The target is the 3-deoxy-D-manno-octulosonate 8-phosphate phosphatase KdsC from Betaproteobacteria: MRKRSLIPEELQARAAKVKLLIMDVDGVLTDGRIFIRDNGEEIKSFHTLDGHGLKMLHAAGVRTAVITGRDAPSVAVRVQQLGISYYFKGIYDKLAAYGELLAQAGVAEDECAYIGDDVVDLPVMLRCGLSAAVPEAHWLVRKHAGYITQSGAGCGAVRELCELIMQAQGTLAAALESYVK

The starting design is a minibinder of 64 residues: HMVEMNSEQALRRRIARLEQQLQEMEDTGDDDEARRARLERDLRYTQEVLREELIRQARERGLL

Structure prediction before any mutation:
């Protein structure tokens, strides 16, 4: 099986079932760049569009999770700011962590969306209900993703996926209406 | 109300949950062979991942 792209009806149907959005950090919430200070401190950059998208999604009743291979203080701060429901850090094998995450959240695999950028994300992406890739993702990840965002990693990709899910669930218009009245 | 876990915590909880599900099948006489096989496969996989994680941690600490 080489094609993973979904036609619009399939995409909408899968997005409508999502109860949990799972995301990587580096190369998804960030653009993958790391700024390193002379003292070795690492600085990561997060986009405000993604942050607001995640808050709107949470308010609409879809929970959020992070599974990351790193244990970075800046990520801990960011996930707290965003109200992320599940934060799994220092994860070497994402598939095993995904199994425990599903159990804790009380959700089925077809009720999860996963957005990733590298081959370590594939074991989960191949199993979840809605797999998404950022456009900068590894070619094999893009090949198997059901959806490829037009917005870039750390530049609105997560915001785009949040709005796609909310649109499919009929909650986006209501969430945005409060800002135009 | 964020749930935070590291790798070892997630793996150990997963193993305990799988063991509990298998025990419940035995206790209730549930004979769903496909479910039992899936749970046993998942348990063996997760146990191997935990073993590899513990070895990796020991190497990082210079114990291996």
């Amino acid at each position: 099986m080489r094609k993973r792209s979904l036609i619009p009806e399939e995409l909408q149907a899968r997005a409508a079932k999502v109860k949990l959005l799972i995301m990587d950090v580096d190369g998804v919430l960030t653009d993958g760049r790391i700024f390193i200070r002379d003292n070795g401190e690492e600085i990561k950059s997060f986009h405000t569009l993604d942050g607001h998208g995640l808050k709107m999604l949470h308010a609409a009743g879809v929970r959020t999770a992070v599974i990351t291979g790193r244990d970075a203080p800046s990520v801990a701060v960011r996930v707290q700011q965003l109200g992320i429901s599940y934060y799994f850090k220092g994860i070497y094998d994402k598939l095993a962590a995904y199994g425990e995450l599903l159990a804790q959240a009380g959700v089925a695999e077809d009720e999860c969306a996963y957005i990733g950028d590298d081959v370590v994300d594939l074991p989960v992406m191949l199993r979840c209900g809605l797999s998404a890739a950022v456009p900068e993702a590894h070619w094999l990840v893009r090949k198997h993703a059901g959806y490829i965002t037009q917005s870039g990693a750390g530049c609105g990709a997560v915001r785009e996926l949040c709005e796609l899910i909310m649109q499919a669930q009929g909650t986006l218009a209501a969430a945005l209406e409060s800002y135009v009245k | 109300h964020m749930v935070e876990m590291n790798s070892e915590q997630a793996l150990r909880r997963r193993i305990a949950r799988l063991e509990q599900q298998l025990q419940e099948m035995e206790d209730t006489g549930d004979d769903d062979e496909a479910r039992r096989a899936r749970l046993e496969r998942d348990l063996r996989y997760t146990q191997e991942v935990l073993r590899e994680e513990l070895i990796r941690q020991a190497r990082e600490r210079g114990l291996l």

The site comprises a target strand, Tyr86 to Lys89, with its flanking loops and helices. Binder Val3 and Met5 pair with this stretch through backbone hydrogen bonds, and binder Met2 lies against target Val79 and Tyr87. The binder's first helix presents Arg13, Arg14 and Arg17 to the surface around target Glu100, while its second sets Tyr45 and Val49 against target Asp93. All structures and outcomes here are computed predictions, not laboratory measurements. Each candidate is made from, and compared with, the best design so far, called the incumbent.

The first candidate has phenylalanine in place of Arg14 and is a far poorer predicted binder. The arginine rests on target Gly99 and Glu100 and hydrogen bonds to the latter through its backbone. The mutation exchanges a flexible cation for a rigid, neutral ring, but the candidate cannot be placed reliably on the target, so the ring's contacts are unknown.

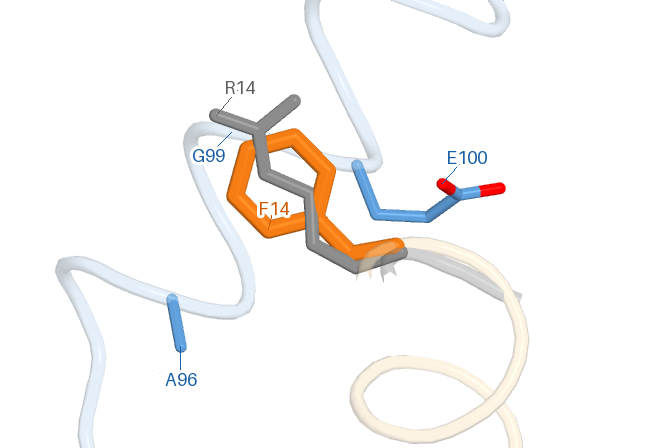
Phenylalanine in place of binder Arg14 near target Ala96, Gly99 and Glu100, with the old side chain gray, the new one orange and target residues blue. Dashes in these pictures mark polar contacts in a single prediction; only those that persist from model to model count as bonds in the text.

With tyrosine in place of Arg14, computed binding goes down sharply. Tyrosine adds a hydroxyl that could in principle hydrogen bond to target Glu100, yet no dependable complex emerges with this ring either.

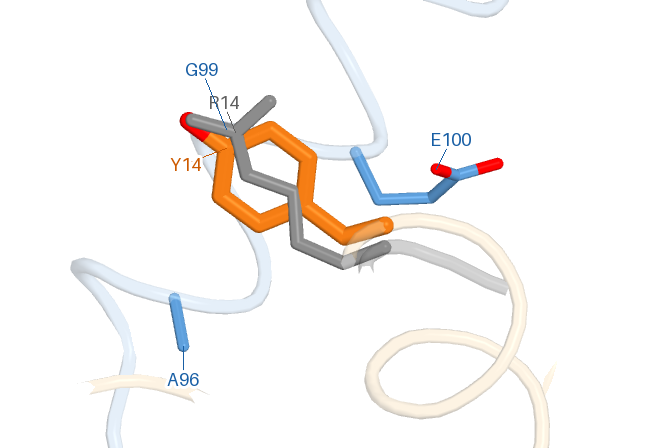
Tyrosine in place of binder Arg14, beside target Ala96, Gly99 and Glu100.

Glutamate in place of Arg14 is expected to reduce affinity greatly. An acid next to target Glu100 might be repelled, although the binding geometry is too uncertain to show it. All three mutations remove a positive charge near that glutamate, which may matter in the helix as it stands.

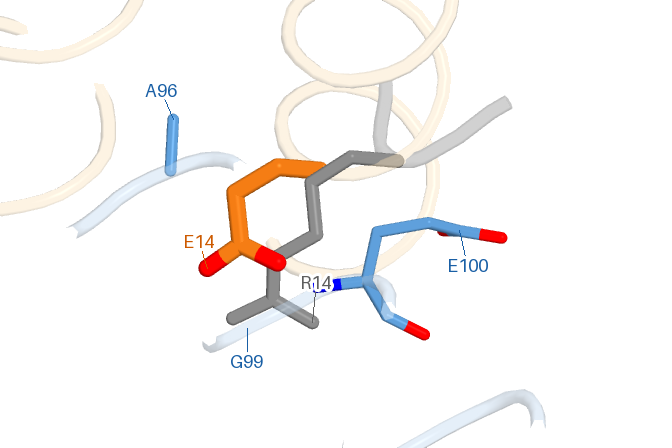
Glutamate in place of binder Arg14, with target Ala96, Gly99 and Glu100.

A candidate with phenylalanine in place of Met5 and glutamate in place of Ser7 underperforms badly in silico. In the incumbent, Met5 lies against target Phe88 and Gln104, while Ser7, at the start of the first helix, contacts target Ile91 and shares a backbone hydrogen bond with Lys89. Either the bulkier ring or the new charge could disturb this region, and without a credible complex their effects cannot be traced.

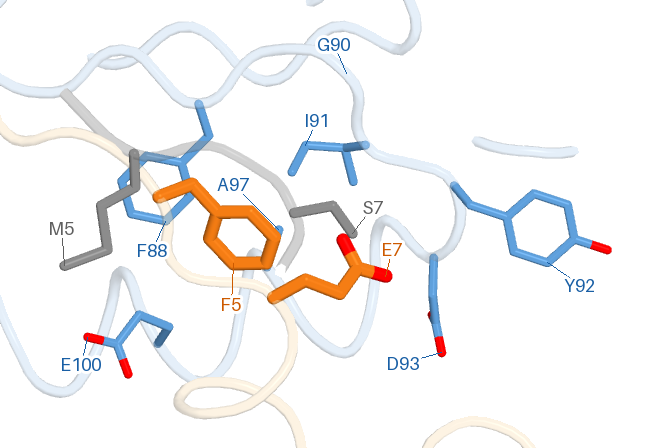
Phenylalanine and glutamate in place of binder Met5 and Ser7, near target Phe88, Ile91, Asp93 and Glu100.

Tyrosine in place of Ser7 is predicted to be harmless but no help. It keeps the backbone bond to target Lys89, spreads along the loop from Gly90 to Asp93 and hydrogen bonds to the Asp93 backbone. Binder Asn6 gains contact with target Lys89, and binder Tyr45 trades its packing on target Asp93 for Ala96. A broader footprint thus need not improve a design, and the incumbent stays.

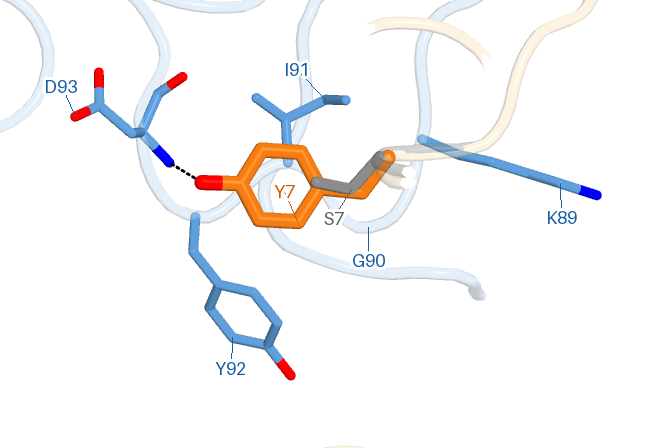
Tyrosine in place of binder Ser7, alongside target Lys89 through Asp93.

Glutamine in place of Met5, with threonine in place of Tyr45, is predicted to be very harmful. The incumbent's Tyr45 hydrogen bonds to target Asp93 and leans on Leu95, a reach that threonine probably lacks, while glutamine would bring a polar amide to target Phe88. Both explanations are inferences, since this candidate finds no well-defined position.

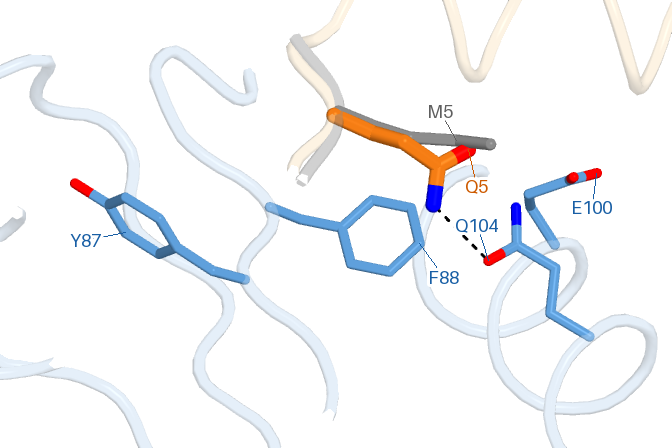
Glutamine in place of binder Met5, among target Tyr87, Phe88, Glu100 and Gln104.

Aspartate in place of Asn6, together with asparagine in place of Ser7, gives a poorer predicted binder. Binder residue 6, in a loop, only grazes target Lys89 and Ile91 before and after. Asn7 preserves the serine's contacts and adds target Gly90, so the contacts do not account for the decline.

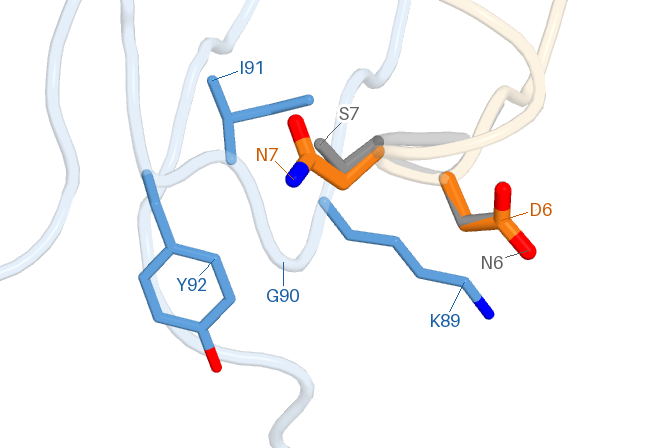
Aspartate and asparagine in place of binder Asn6 and Ser7, beside target Lys89 through Tyr92.

The next candidate carries valine in place of Met2, isoleucine in place of Glu4 and histidine in place of Val49, and computed binding falls steeply. In the incumbent, Met2 covers target Val79 and Tyr87, Glu4 forms a salt bridge with target Lys89, and Val49 meets target Asp93. With three contact points altered and no trustworthy arrangement to inspect, no single mutation can be blamed.

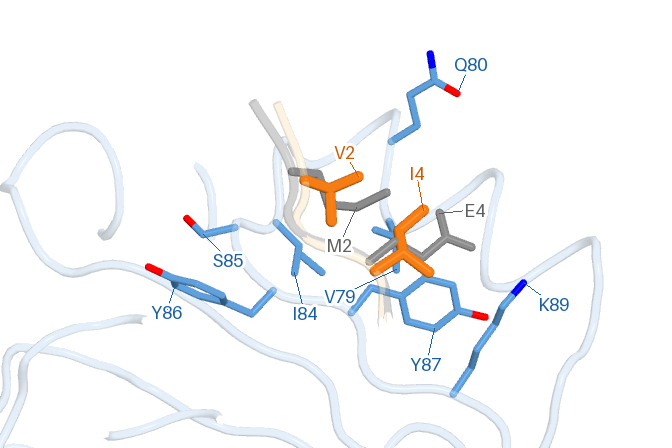
Valine and isoleucine in place of binder Met2 and Glu4, near target Val79, Ile84, Tyr87 and Lys89.

Serine in place of Asn6 and threonine in place of Glu53 are together expected to reduce affinity severely. Both original residues are peripheral, with Glu53 in the second helix only brushing target Tyr92. Such light contacts do not explain why the candidate loses a clear binding mode.

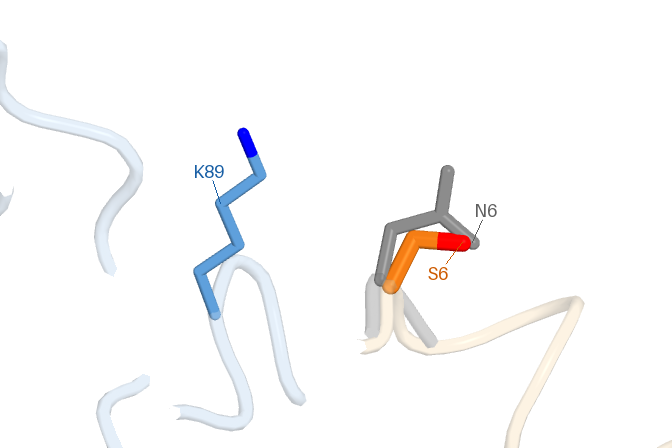
Serine in place of binder Asn6, next to target Lys89.

With isoleucine in place of Met5 and methionine in place of Arg17, the design underperforms in silico by a wide margin. Arg17 forms a salt bridge with target Glu100 and touches Ala103. Methionine cannot supply that charge, and branched isoleucine may fit target Phe88 less well than the flexible Met5. The candidate's placement is unresolved, leaving either cause possible.

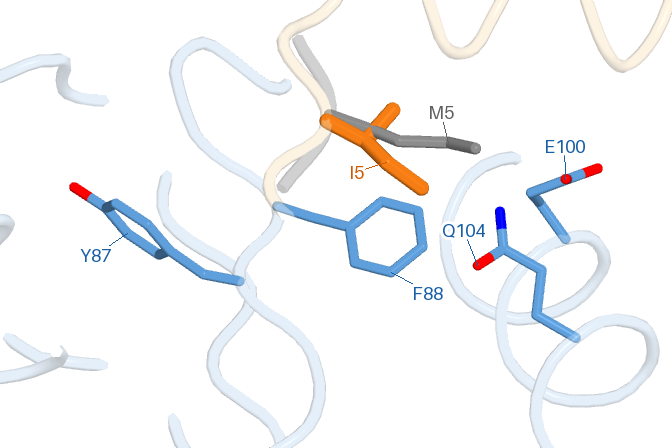
Isoleucine in place of binder Met5, with target Tyr87, Phe88, Glu100 and Gln104.

Aspartate in place of Glu4 makes a much poorer predicted binder. The glutamate lies along target Tyr87 and Lys89 and pairs with the lysine's charge, whereas the aspartate candidate yields no convincing complex. Negative charge alone is evidently insufficient. Aspartate is shorter and generally less suited to strands, so it may compromise both packing and backbone pairing.

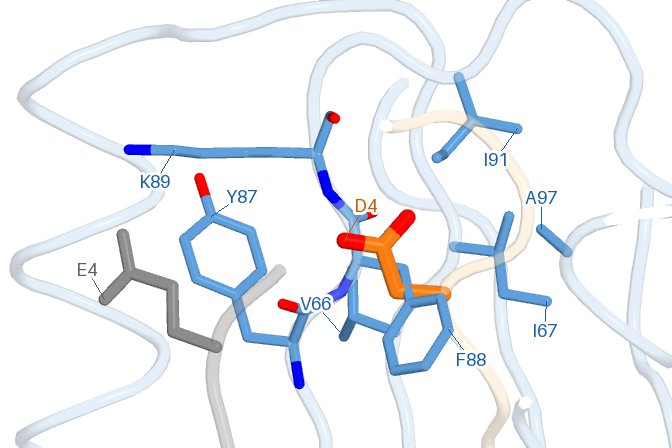
Aspartate in place of binder Glu4, overlaid on the incumbent's pose near target Tyr87, Phe88 and Lys89.

Leucine in place of Val3, glutamine in place of Arg17 and leucine in place of Tyr45 are jointly predicted to be highly harmful. Val3 pairs with the backbone of target Ser85 and Tyr87 and rests on Tyr86, and leucine favors strands less than valine does. The other mutations remove the groups that bond to target Glu100 and Asp93. Any of these could contribute, as the modelled complex is too doubtful to interpret.

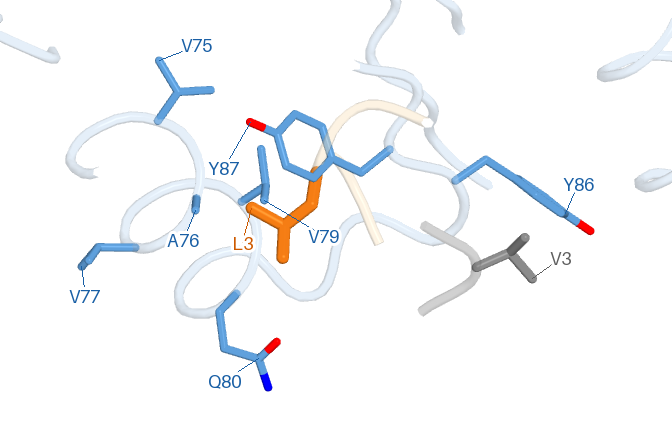
Leucine in place of binder Val3, overlaid on the incumbent's pose near target Val79, Gln80, Tyr86 and Tyr87.

Isoleucine in place of Glu4, with lysine in place of Glu52, gives a better predicted binder, which becomes the incumbent. Ile4 still lies against target Tyr87 and Lys89, without the salt bridge. Binder Met2 gains contact with target Ile84 and binder Arg17 packs against Glu100, while binder Ser7 loses its backbone bond to Lys89. Residue 52, in the second helix, has no persistent target contact in either form. Isoleucine's preference for strands and its nonpolar surface offer a plausible reason, consistent with the aspartate result, though the charge reversal at 52 may also contribute.

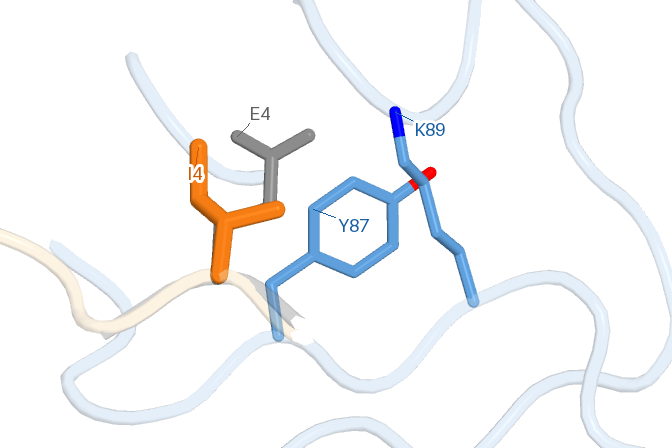
Isoleucine in place of binder Glu4, beside target Tyr87 and Lys89.

With proline in place of Met2 and methionine in place of Asp42, computed binding goes down markedly. Met2 occupies a hydrophobic patch formed by target Val79, Ile84 and Tyr87, whereas proline merely skims Gln80, Ile84 and Ser85. Neither residue at position 42, in the second helix, engages the target consistently. The vacated patch is therefore the likelier cause, although the mutations are not tested separately.

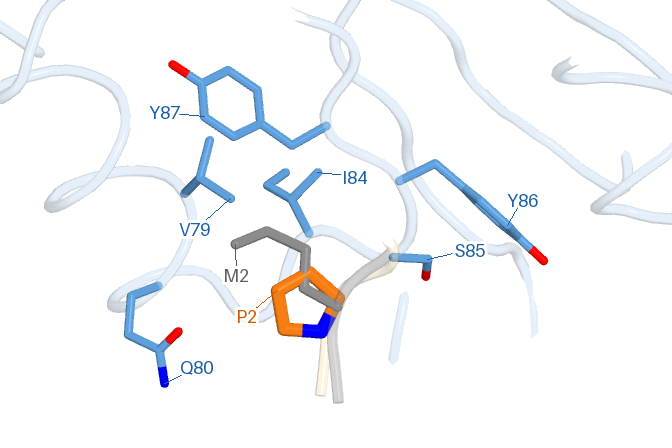
Proline in place of binder Met2, near target Val79, Gln80, Ile84 and Tyr87.

A candidate with serine in place of Arg13, phenylalanine in place of Arg14 and histidine in place of Arg17 outperforms the incumbent in silico and replaces it. Both salt bridges to target Glu100 disappear, but Ser13 hydrogen bonds to that residue, and binder Met5 and Ala10 now pack against it. Phe14 retains the arginine's contacts with target Gly99 and Glu100, including the backbone hydrogen bond, and His17 keeps the contact with Ala103. The same phenylalanine is predicted to be very harmful alone in the starting design, so its effect appears to depend on context. Smaller neighbors may accommodate the ring, or the mutations already carried at 4 and 52 may make it tolerable.

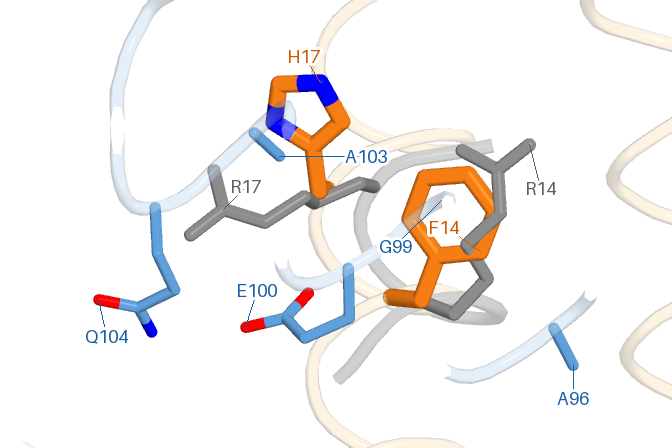
Phenylalanine and histidine in place of binder Arg14 and Arg17, with target Gly99, Glu100 and Ala103.

Alanine in place of Ser7 is expected to enhance affinity, and the mutation is kept. Serine rests on target Ile91, while alanine makes only glancing contact with Lys89, Gly90 and Ile91, so direct packing does not explain the gain. Alanine may instead favor the first helix. A close approach between like charges, binder Arg41 and target Arg127, also disappears, which could help.

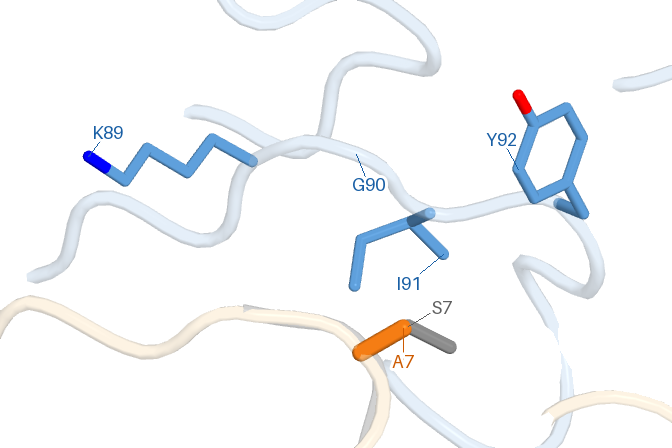
Alanine in place of binder Ser7, alongside target Lys89 through Tyr92.

This candidate is the best design overall, and a far better predicted binder than the start: HMVIMNAEQALRSFIAHLEQQLQEMEDTGDDDEARRARLERDLRYTQEVLRKELIRQARERGLL

It carries forward Ile4, Ala7, Ser13, Phe14, His17 and Lys52, and its interface is modelled with confidence.

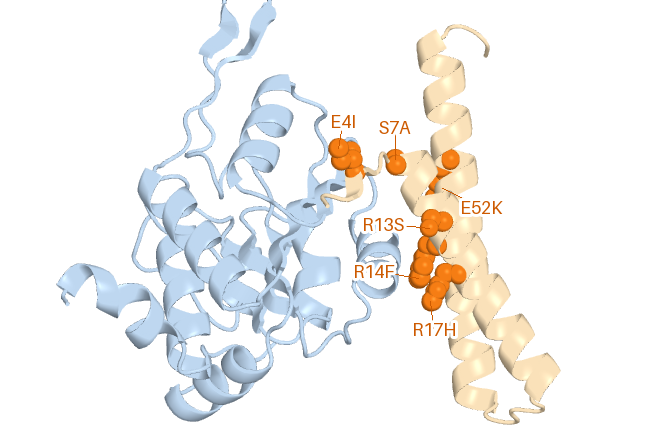
The whole final complex, with the target pale blue, the binder pale orange and side chains that differ from the start as orange spheres.

Against this target, the predictions favor a short binder strand whose residues 3 and 5 pair with the backbone of target Ser85, Tyr87 and Lys89. The preferred side chains in and beside it are nonpolar: a long methionine at 2 for the patch at target Val79, Ile84 and Tyr87, branched valine and isoleucine at 3 and 4 for Tyr86 and Tyr87, and methionine at 5 for Phe88. In the first helix they favor alanine at 7, with Ala10 against target Phe88, and Ser13, Phe14 and His17 as a set over target Gly99, Glu100 and Ala103. In the second helix, Tyr45 hydrogen bonds to target Asp93 and contacts Leu95, Val49 adjoins Asp93, and Arg56 lies against target Tyr92.

The predictions disfavor aspartate at binder position 4 and lone replacement of Arg14 by phenylalanine, tyrosine or glutamate in the starting helix. Every candidate altering Met2, Val3, Met5, Tyr45 or Val49 also fares much worse in silico, though always with other mutations present, so these residues are prudently kept. Salt bridges to target Lys89 and Glu100 appear dispensable when strand pairing, close packing and a hydrogen bond partner for Glu100 are in place.